A tryptophan on a helical face of DNA recombination-mediator protein A from Streptomyces is the landmark of this site. Leucines, methionines and small residues surround it, with two aspartates on one side and two arginines on the other. The binder is a nanobody of 126 residues. All structures here are computed, and every verdict on binding rests on a prediction for the interface, not on a measurement.

The target, possibly one domain of the full protein: MRQVAITGTRSTGHRSLDAYGDLFMTYLGPFADDAHFFIGGASGIDSMALLWLAGNTAAELTVVVPGTVDQQPADARQAIARARDRIKQVVELKATELGTPAYHARNRWMVDHASMTIGFPHAIEPSTGTWQTLDYTAEQRKPRLIVPV

The starting nanobody: QVQLQESGGGLVQAGGSLRLSCAASERTLRGYAIGWFRQGPGKEREFAAAIGWTRGVTYYADSVKGRFTISRDNDKNTVYLQMNSLKPDDTAVYYCAAFRYLFLEDVSDLNEYDYWGQGTQVTVSS

Co-folded model of the target and the binder:
Amino acid sequence: MRQVAITGTRSTGHRSLDAYGDLFMTYLGPFADDAHFFIGGASGIDSMALLWLAGNTAAELTVVVPGTVDQQPADARQAIARARDRIKQVVELKATELGTPAYHARNRWMVDHASMTIGFPHAIEPSTGTWQTLDYTAEQRKPRLIVPV
Amino acid sequence: QVQLQESGGGLVQAGGSLRLSCAASERTLRGYAIGWFRQGPGKEREFAAAIGWTRGVTYYADSVKGRFTISRDNDKNTVYLQMNSLKPDDTAVYYCAAFRYLFLEDVSDLNEYDYWGQGTQVTVSS
Repeated sequence: MRQVAITGTRSTGHRSLDAYGDLFMTYLGPFADDAHFFIGGASGIDSMALLWLAGNTAAELTVVVPGTVDQQPADARQAIARARDRIKQVVELKATELGTPAYHARNRWMVDHASMTIGFPHAIEPSTGTWQTLDYTAEQRKPRLIVPV
Repeated sequence: QVQLQESGGGLVQAGGSLRLSCAASERTLRGYAIGWFRQGPGKEREFAAAIGWTRGVTYYADSVKGRFTISRDNDKNTVYLQMNSLKPDDTAVYYCAAFRYLFLEDVSDLNEYDYWGQGTQVTVSS
């Protein structure tokens, strides 16, 4: 079973839902039959990929948040709740403060537990957390697939 | 575009059975959730049953659970609703509907459905 970290932009309003569905079918679908995905509990790509994988695949799913689920945005909390029956594990890292270091540590945790990363950075705007995850993946000499959105 | 055509409706005595079919043109069922909704006399359209694209997960309203069975034949682009132990309260126009299932949408919410058939009348006599 392949362990795959997912990362991506929180800003997804510039494309249609159908466009994201097509991207996930193309770039997540080929792995899904024999994969365990690690997904952050953020808005945007994290929530959309979680919902798509939960509804369209039999893949194993772990959600990883830097603090607790209750500390996530409302839309991310709703996505996690909707997918609850498909989530194998929720990992709450319990950071005392939710700043950049806590999110960075969450990203490293996911890459450390994965054999590869699939990233969906914003094609135009900076996606610093997404690129931190992708850069860390390369530093760990793990494969990455980069799908700008 | 998705075009849906229901068939199999008719008059049946209480306790009887009917099988409804929802046929779709071409690639309608690939990636789509298919639902059956019904509208009884003087009532609003209500959810009866649905079937998802992947894994074939089925959903039923409480009022039909155990009596109705939904299934799909992807090779024929057809969804079936087997209705057993029919009651007069099951009398309605039955509509099949479809939408592209992407993000764990609520298949019982008629507002999720983009494409609708014309309906087929089911009448259950006492």

Numbering runs sequentially along each chain and follows no antibody scheme. The starting model engages the target through CDR3, whose Phe103 lies against the target's Trp52 and nearby hydrophobic residues. Each step alters the nanobody and is compared with the parent sequence, the best design up to that point.

The first step is L102Y in CDR3, where leucine rests on the target's Gly21 and hydrogen-bonds through its backbone to Asn56. The variant underperforms in silico. Tyrosine keeps those contacts, reaches the target's Asp18 and Trp52, and hydrogen-bonds to Asp22. However, the nanobody's Arg100 loses its salt bridge to Asp18, which may outweigh the gains.

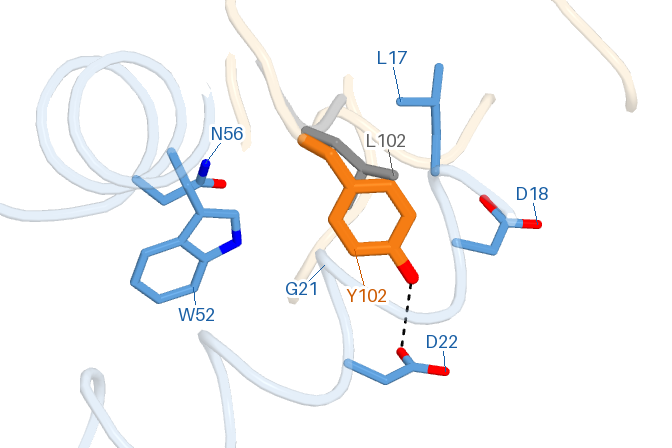
L102Y near target Asp18, Gly21, Asp22 and Trp52, with the old side chain gray, the new one orange and target residues blue. Here and below, any dashes link polar atoms that lie close in one sampled model; the text follows the consensus of the predictions, so the two can differ.

Next comes T54V/R100D/Y101S/L102I. On the nanobody, Thr54 grazes the target's Gly55, Tyr101 packs on that glycine, Leu102 covers Gly21, and Arg100 pairs with Asp18 and Asp22. This set underperforms badly in silico and yields no reliable pose. Placing an aspartate beside two target aspartates is a plausible cause, though the substitutions cannot be separated.

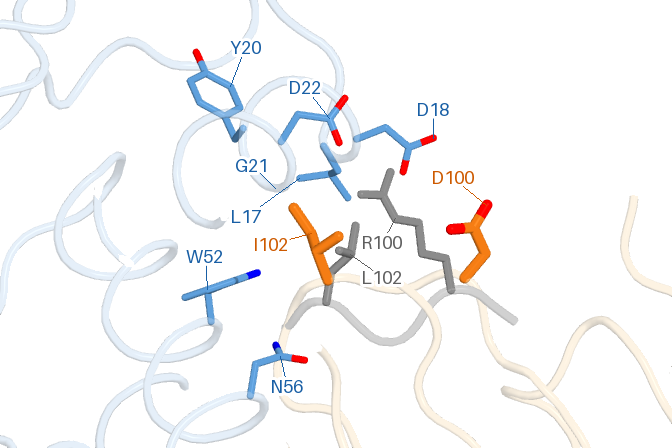
L102I and R100D, with target Asp18, Gly21, Asp22 and Trp52.

L102S/L104F/E105N/L110I also changes Leu102, along with Leu104, which packs on the target's Leu51, Ala54, Gly55 and Ala83. The nanobody's Glu105 only brushes the target's Arg82, and its Leu110 has no steady contact. In silico, the combination underperforms by a wide margin. With no dependable model of the complex, no single substitution can be blamed.

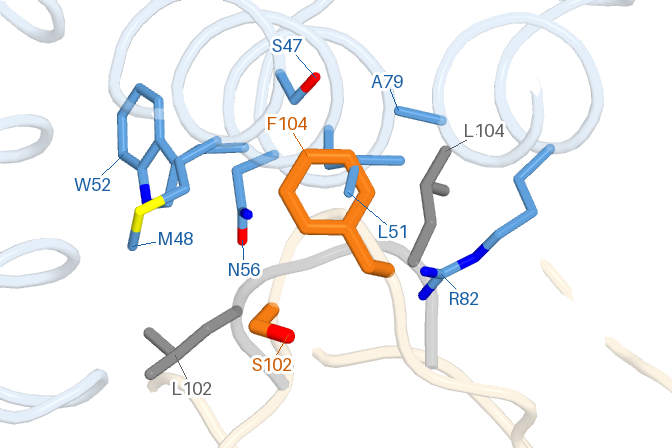
L104F and L102S laid onto the earlier design's pose, near target Leu51, Trp52, Asn56 and Arg82.

T54Y/R55S/L102N/L104V replaces the same two leucines and, in CDR2, the marginal Thr54 and an Arg55 that has no steady partner. The result again underperforms heavily in silico, and its placement is uncertain. A polar residue at 102 and a shorter one at 104 could both weaken hydrophobic packing.

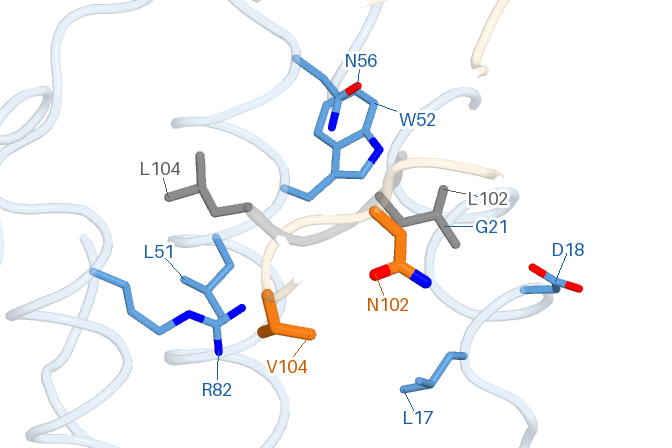
L104V and L102N laid onto the earlier design's pose, near target Gly21, Leu51, Trp52 and Arg82.

In G31L/G52H/V57K/L102Y, only Leu102, on the target's Gly21 and Asn56, starts with steady contacts; Gly31 in CDR1 and Gly52 and Val57 in CDR2 have none. This variant outperforms the starting design in silico and becomes the parent sequence. Leu31 packs on the target's Met25, Trp52 and Asn56, while His52 hydrogen-bonds to Asn56 and the backbone of Gly55. The nanobody's Arg55 now reaches the target's Asn56 and Thr57, but Lys57 finds no partner. Tyr102 behaves as before, and the Asp18 salt bridge is again lost. Since L102Y alone is unfavorable, the gain probably involves the newly engaged CDR1 and CDR2, though no one substitution can take the credit.

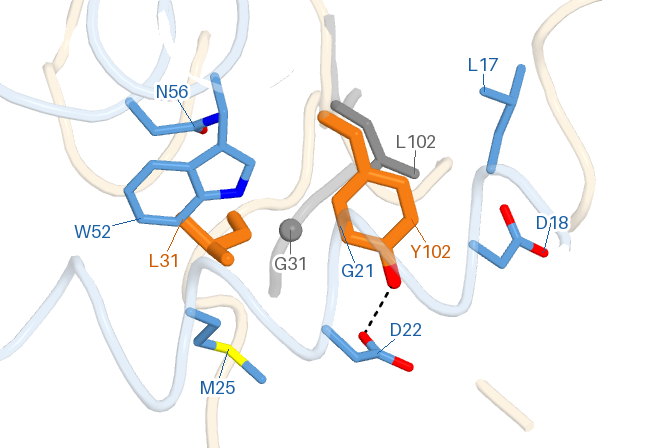
L102Y and G31L, with target Asp18, Gly21, Asp22, Met25, Trp52 and Asn56.

F103Y adds a hydroxyl to the ring that sits among the target's Leu17, Tyr20, Gly21, Phe24, Met48, Leu51 and Trp52. It performs about level with the parent sequence in silico and is not kept. Tyrosine hydrogen-bonds to the backbone of Leu17 and Gly21 but no longer packs on Tyr20. The new bonds may just repay the cost of burying a polar group.

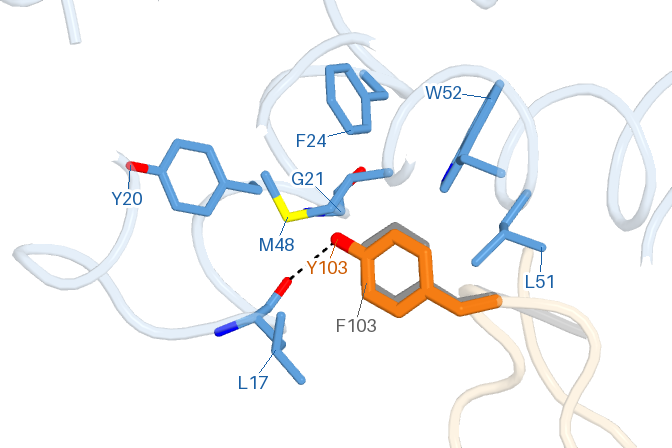
F103Y among target Leu17, Tyr20, Gly21, Phe24, Met48, Leu51 and Trp52.

L104I swaps in an isomer of the leucine that lies on the target's Leu51, Ala54, Gly55, Arg82 and Ala83. The step underperforms sharply in silico, leaving no trustworthy pose. As size and hydrophobicity hardly change, shape is the likely issue. Isoleucine branches next to the backbone, which could crowd this close-fitting surface or distort the loop.

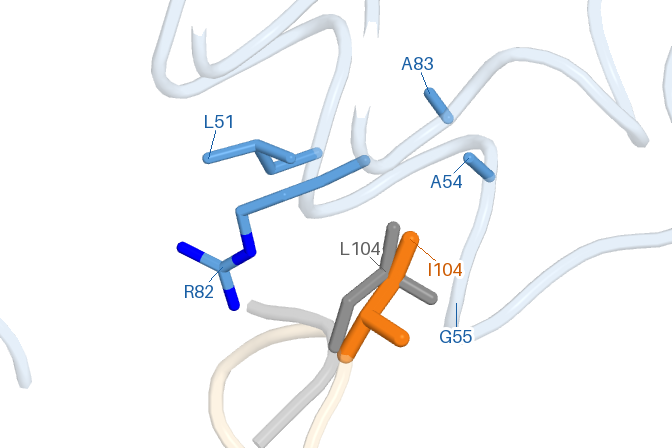
L104I against target Leu51, Ala54, Gly55, Arg82 and Ala83.

Back in CDR1, L31Y replaces the leucine touching the target's Met25, Trp52 and Asn56. Tyrosine outperforms leucine in silico and is carried forward. Its partners are the same, so the broad ring may simply cover them better. Elsewhere, the nanobody's His52 gains packing on the target's Asn56, while Tyr102 loses its backbone bond to that residue.

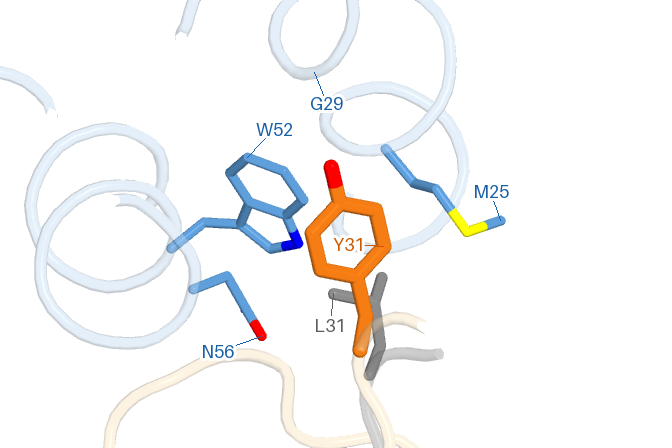
L31Y beside target Met25, Gly29, Trp52 and Asn56.

Y31R/T54S/Y102G/L104W alters that tyrosine, the Thr54 that skims the target's Asn56, the Tyr102 on Asp18, Gly21 and Asp22, and the Leu104 on the patch around Leu51. The design underperforms severely in silico and cannot be placed with confidence. Two packed rings disappear and a very bulky one arrives at 104, and any of these changes could contribute.

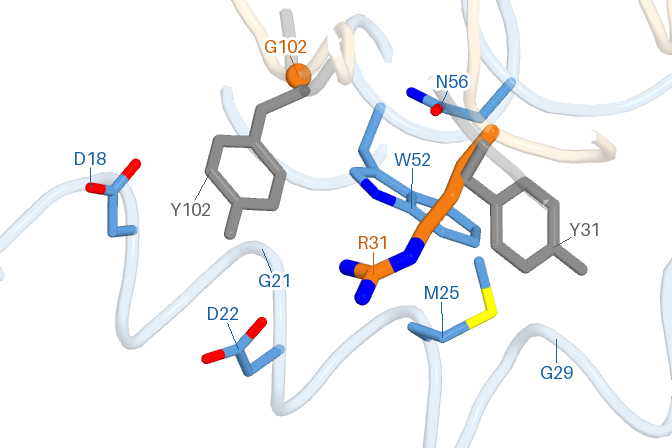
Y31R and Y102G, with target Asp18, Gly21, Asp22, Met25 and Trp52.

L104F on its own puts a ring in place of the leucine spanning the target's Leu51, Ala54, Gly55, Arg82 and Ala83. The two are roughly tied in silico, so leucine stays. Phenylalanine keeps all those partners except Ala83. The nanobody's Phe103 loses its backbone bond to the target's Arg82, and its Arg30 gains a salt bridge to the target's Asp33. Like leucine, phenylalanine is unbranched at its first side-chain carbon, which may explain why it is tolerated where isoleucine is not.

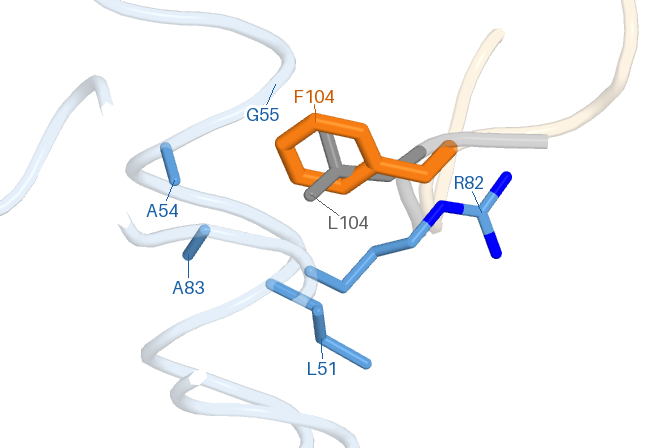
L104F against target Leu51, Ala54, Gly55, Arg82 and Ala83.

F103Y returns, now alongside Tyr31, with the old phenylalanine still in the hydrophobic pocket by the target's Trp52. Here it outperforms the parent sequence in silico and is adopted. The hydroxyl again bonds to the backbone of the target's Leu17 and Gly21, and the nanobody's Tyr102 adds packing on Asp22. These contacts do little to explain the difference from the earlier tie, but a substitution's value can depend on its background.

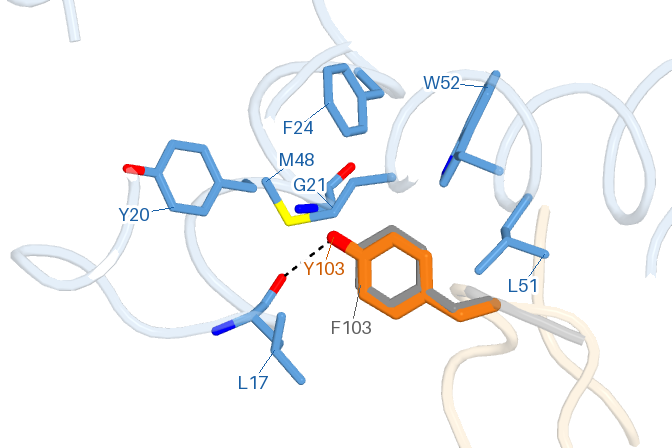
F103Y with target Leu17, Tyr20, Gly21, Phe24, Met48, Leu51 and Trp52.

Y31R is then made alone, replacing the ring on the target's Met25, Trp52 and Asn56. Arginine underperforms by a large margin in silico. It still touches Trp52 and Asn56 and bonds to the latter's backbone, but it loses Met25. A flexible, charged side chain seems a poor cover for this largely nonpolar patch.

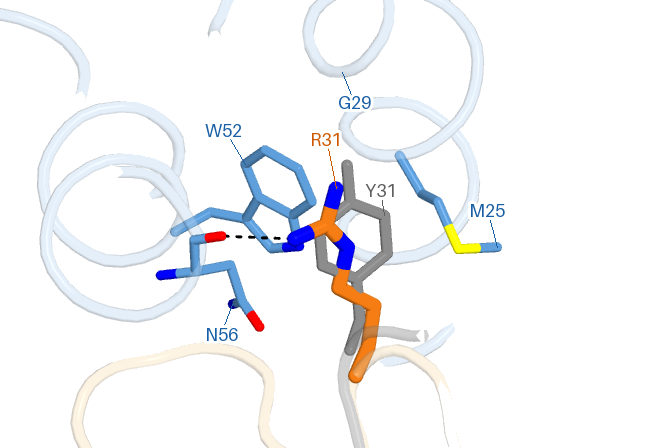
Y31R beside target Met25, Gly29, Trp52 and Asn56.

Y31L/R55H/R100K/Y103L changes four contacting residues. Tyr31 lies on the patch around the target's Met25, Arg55 packs on Asn56, Arg100 pairs with Asp22 and touches Met25, and Tyr103 fills the pocket. Together they underperform drastically in silico, with no credible pose. Leucine at 103 would forfeit both ring and hydroxyl, and Y31L undoes an earlier gain, but the share of each is unknown.

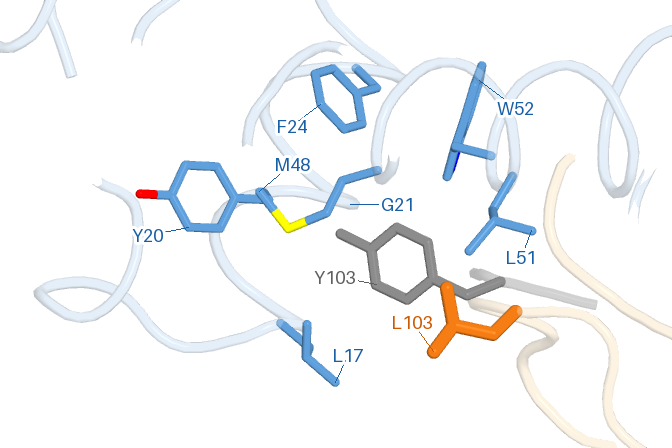
Y103L among target Leu17, Gly21, Phe24, Met48, Leu51 and Trp52.

R55S removes a nanobody arginine that packs on the target's Asn56 and sits near the like charge of Arg86. In silico, serine underperforms. It makes no steady contact, and the nanobody's His52 loses its bond to the backbone of the target's Gly55. The long side chain's packing appears to be worth more than any repulsion costs.

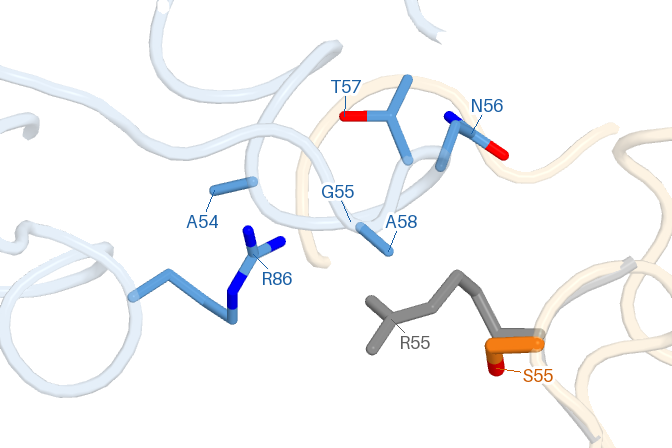
R55S near target Gly55, Asn56, Thr57 and Arg86.

R55K replaces the same arginine on the target's Asn56 while keeping the charge. It too underperforms the parent sequence in silico. Lysine packs on the target's Asn56 and Thr57, bonds to the backbone of Ala54, and remains close to Arg86. The contacts do not explain the drop, although arginine's flat guanidinium group may fit better.

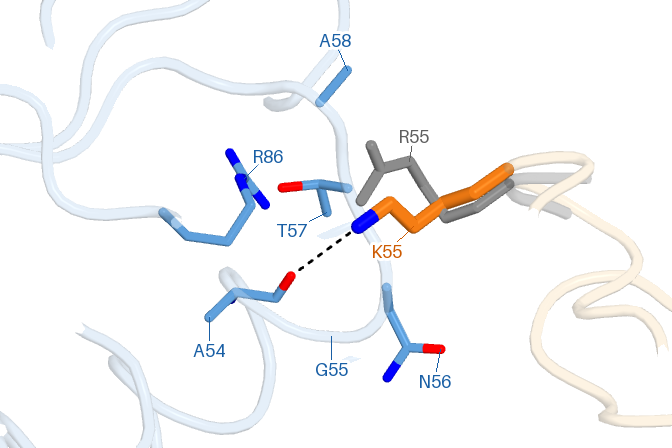
R55K near target Ala54, Asn56, Thr57 and Arg86.

The best design overall comes from the second F103Y step and carries G31Y/G52H/V57K/L102Y/F103Y. It far outperforms the starting nanobody in silico, and its interface is predicted with confidence.

Its sequence: QVQLQESGGGLVQAGGSLRLSCAASERTLRYYAIGWFRQGPGKEREFAAAIHWTRGKTYYADSVKGRFTISRDNDKNTVYLQMNSLKPDDTAVYYCAAFRYYYLEDVSDLNEYDYWGQGTQVTVSS

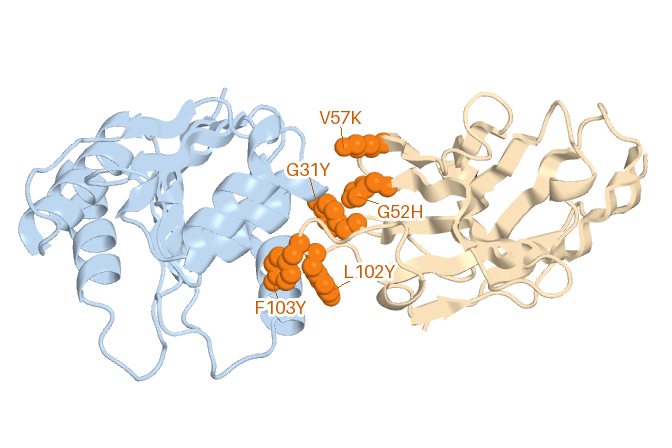
The final complex, with the target pale blue, the nanobody pale orange and side chains that differ from the start as orange spheres.

Against this target, the predictions favor covering Trp52 and its neighbors with aromatic rings. Nanobody position 103 wants a ring in the pocket, with tyrosine's bonds to the target's Leu17 and Gly21 paying off once Tyr31 is present. Position 31 does best with tyrosine over the target's Met25, Trp52 and Asn56, and position 104 takes leucine or phenylalanine on the patch around Leu51.

Around this core, the preferred model has Arg100 and Tyr102 bonded to the target's Asp22, Tyr101 on Gly55, and His52 and Arg55 on Asn56. Tyr102 and His52 are supported only as part of a group, and the separate value of Lys57 is untested. The predictions argue against isoleucine at 104, arginine at 31, serine or lysine at 55, and replacing several CDR3 contact residues at once.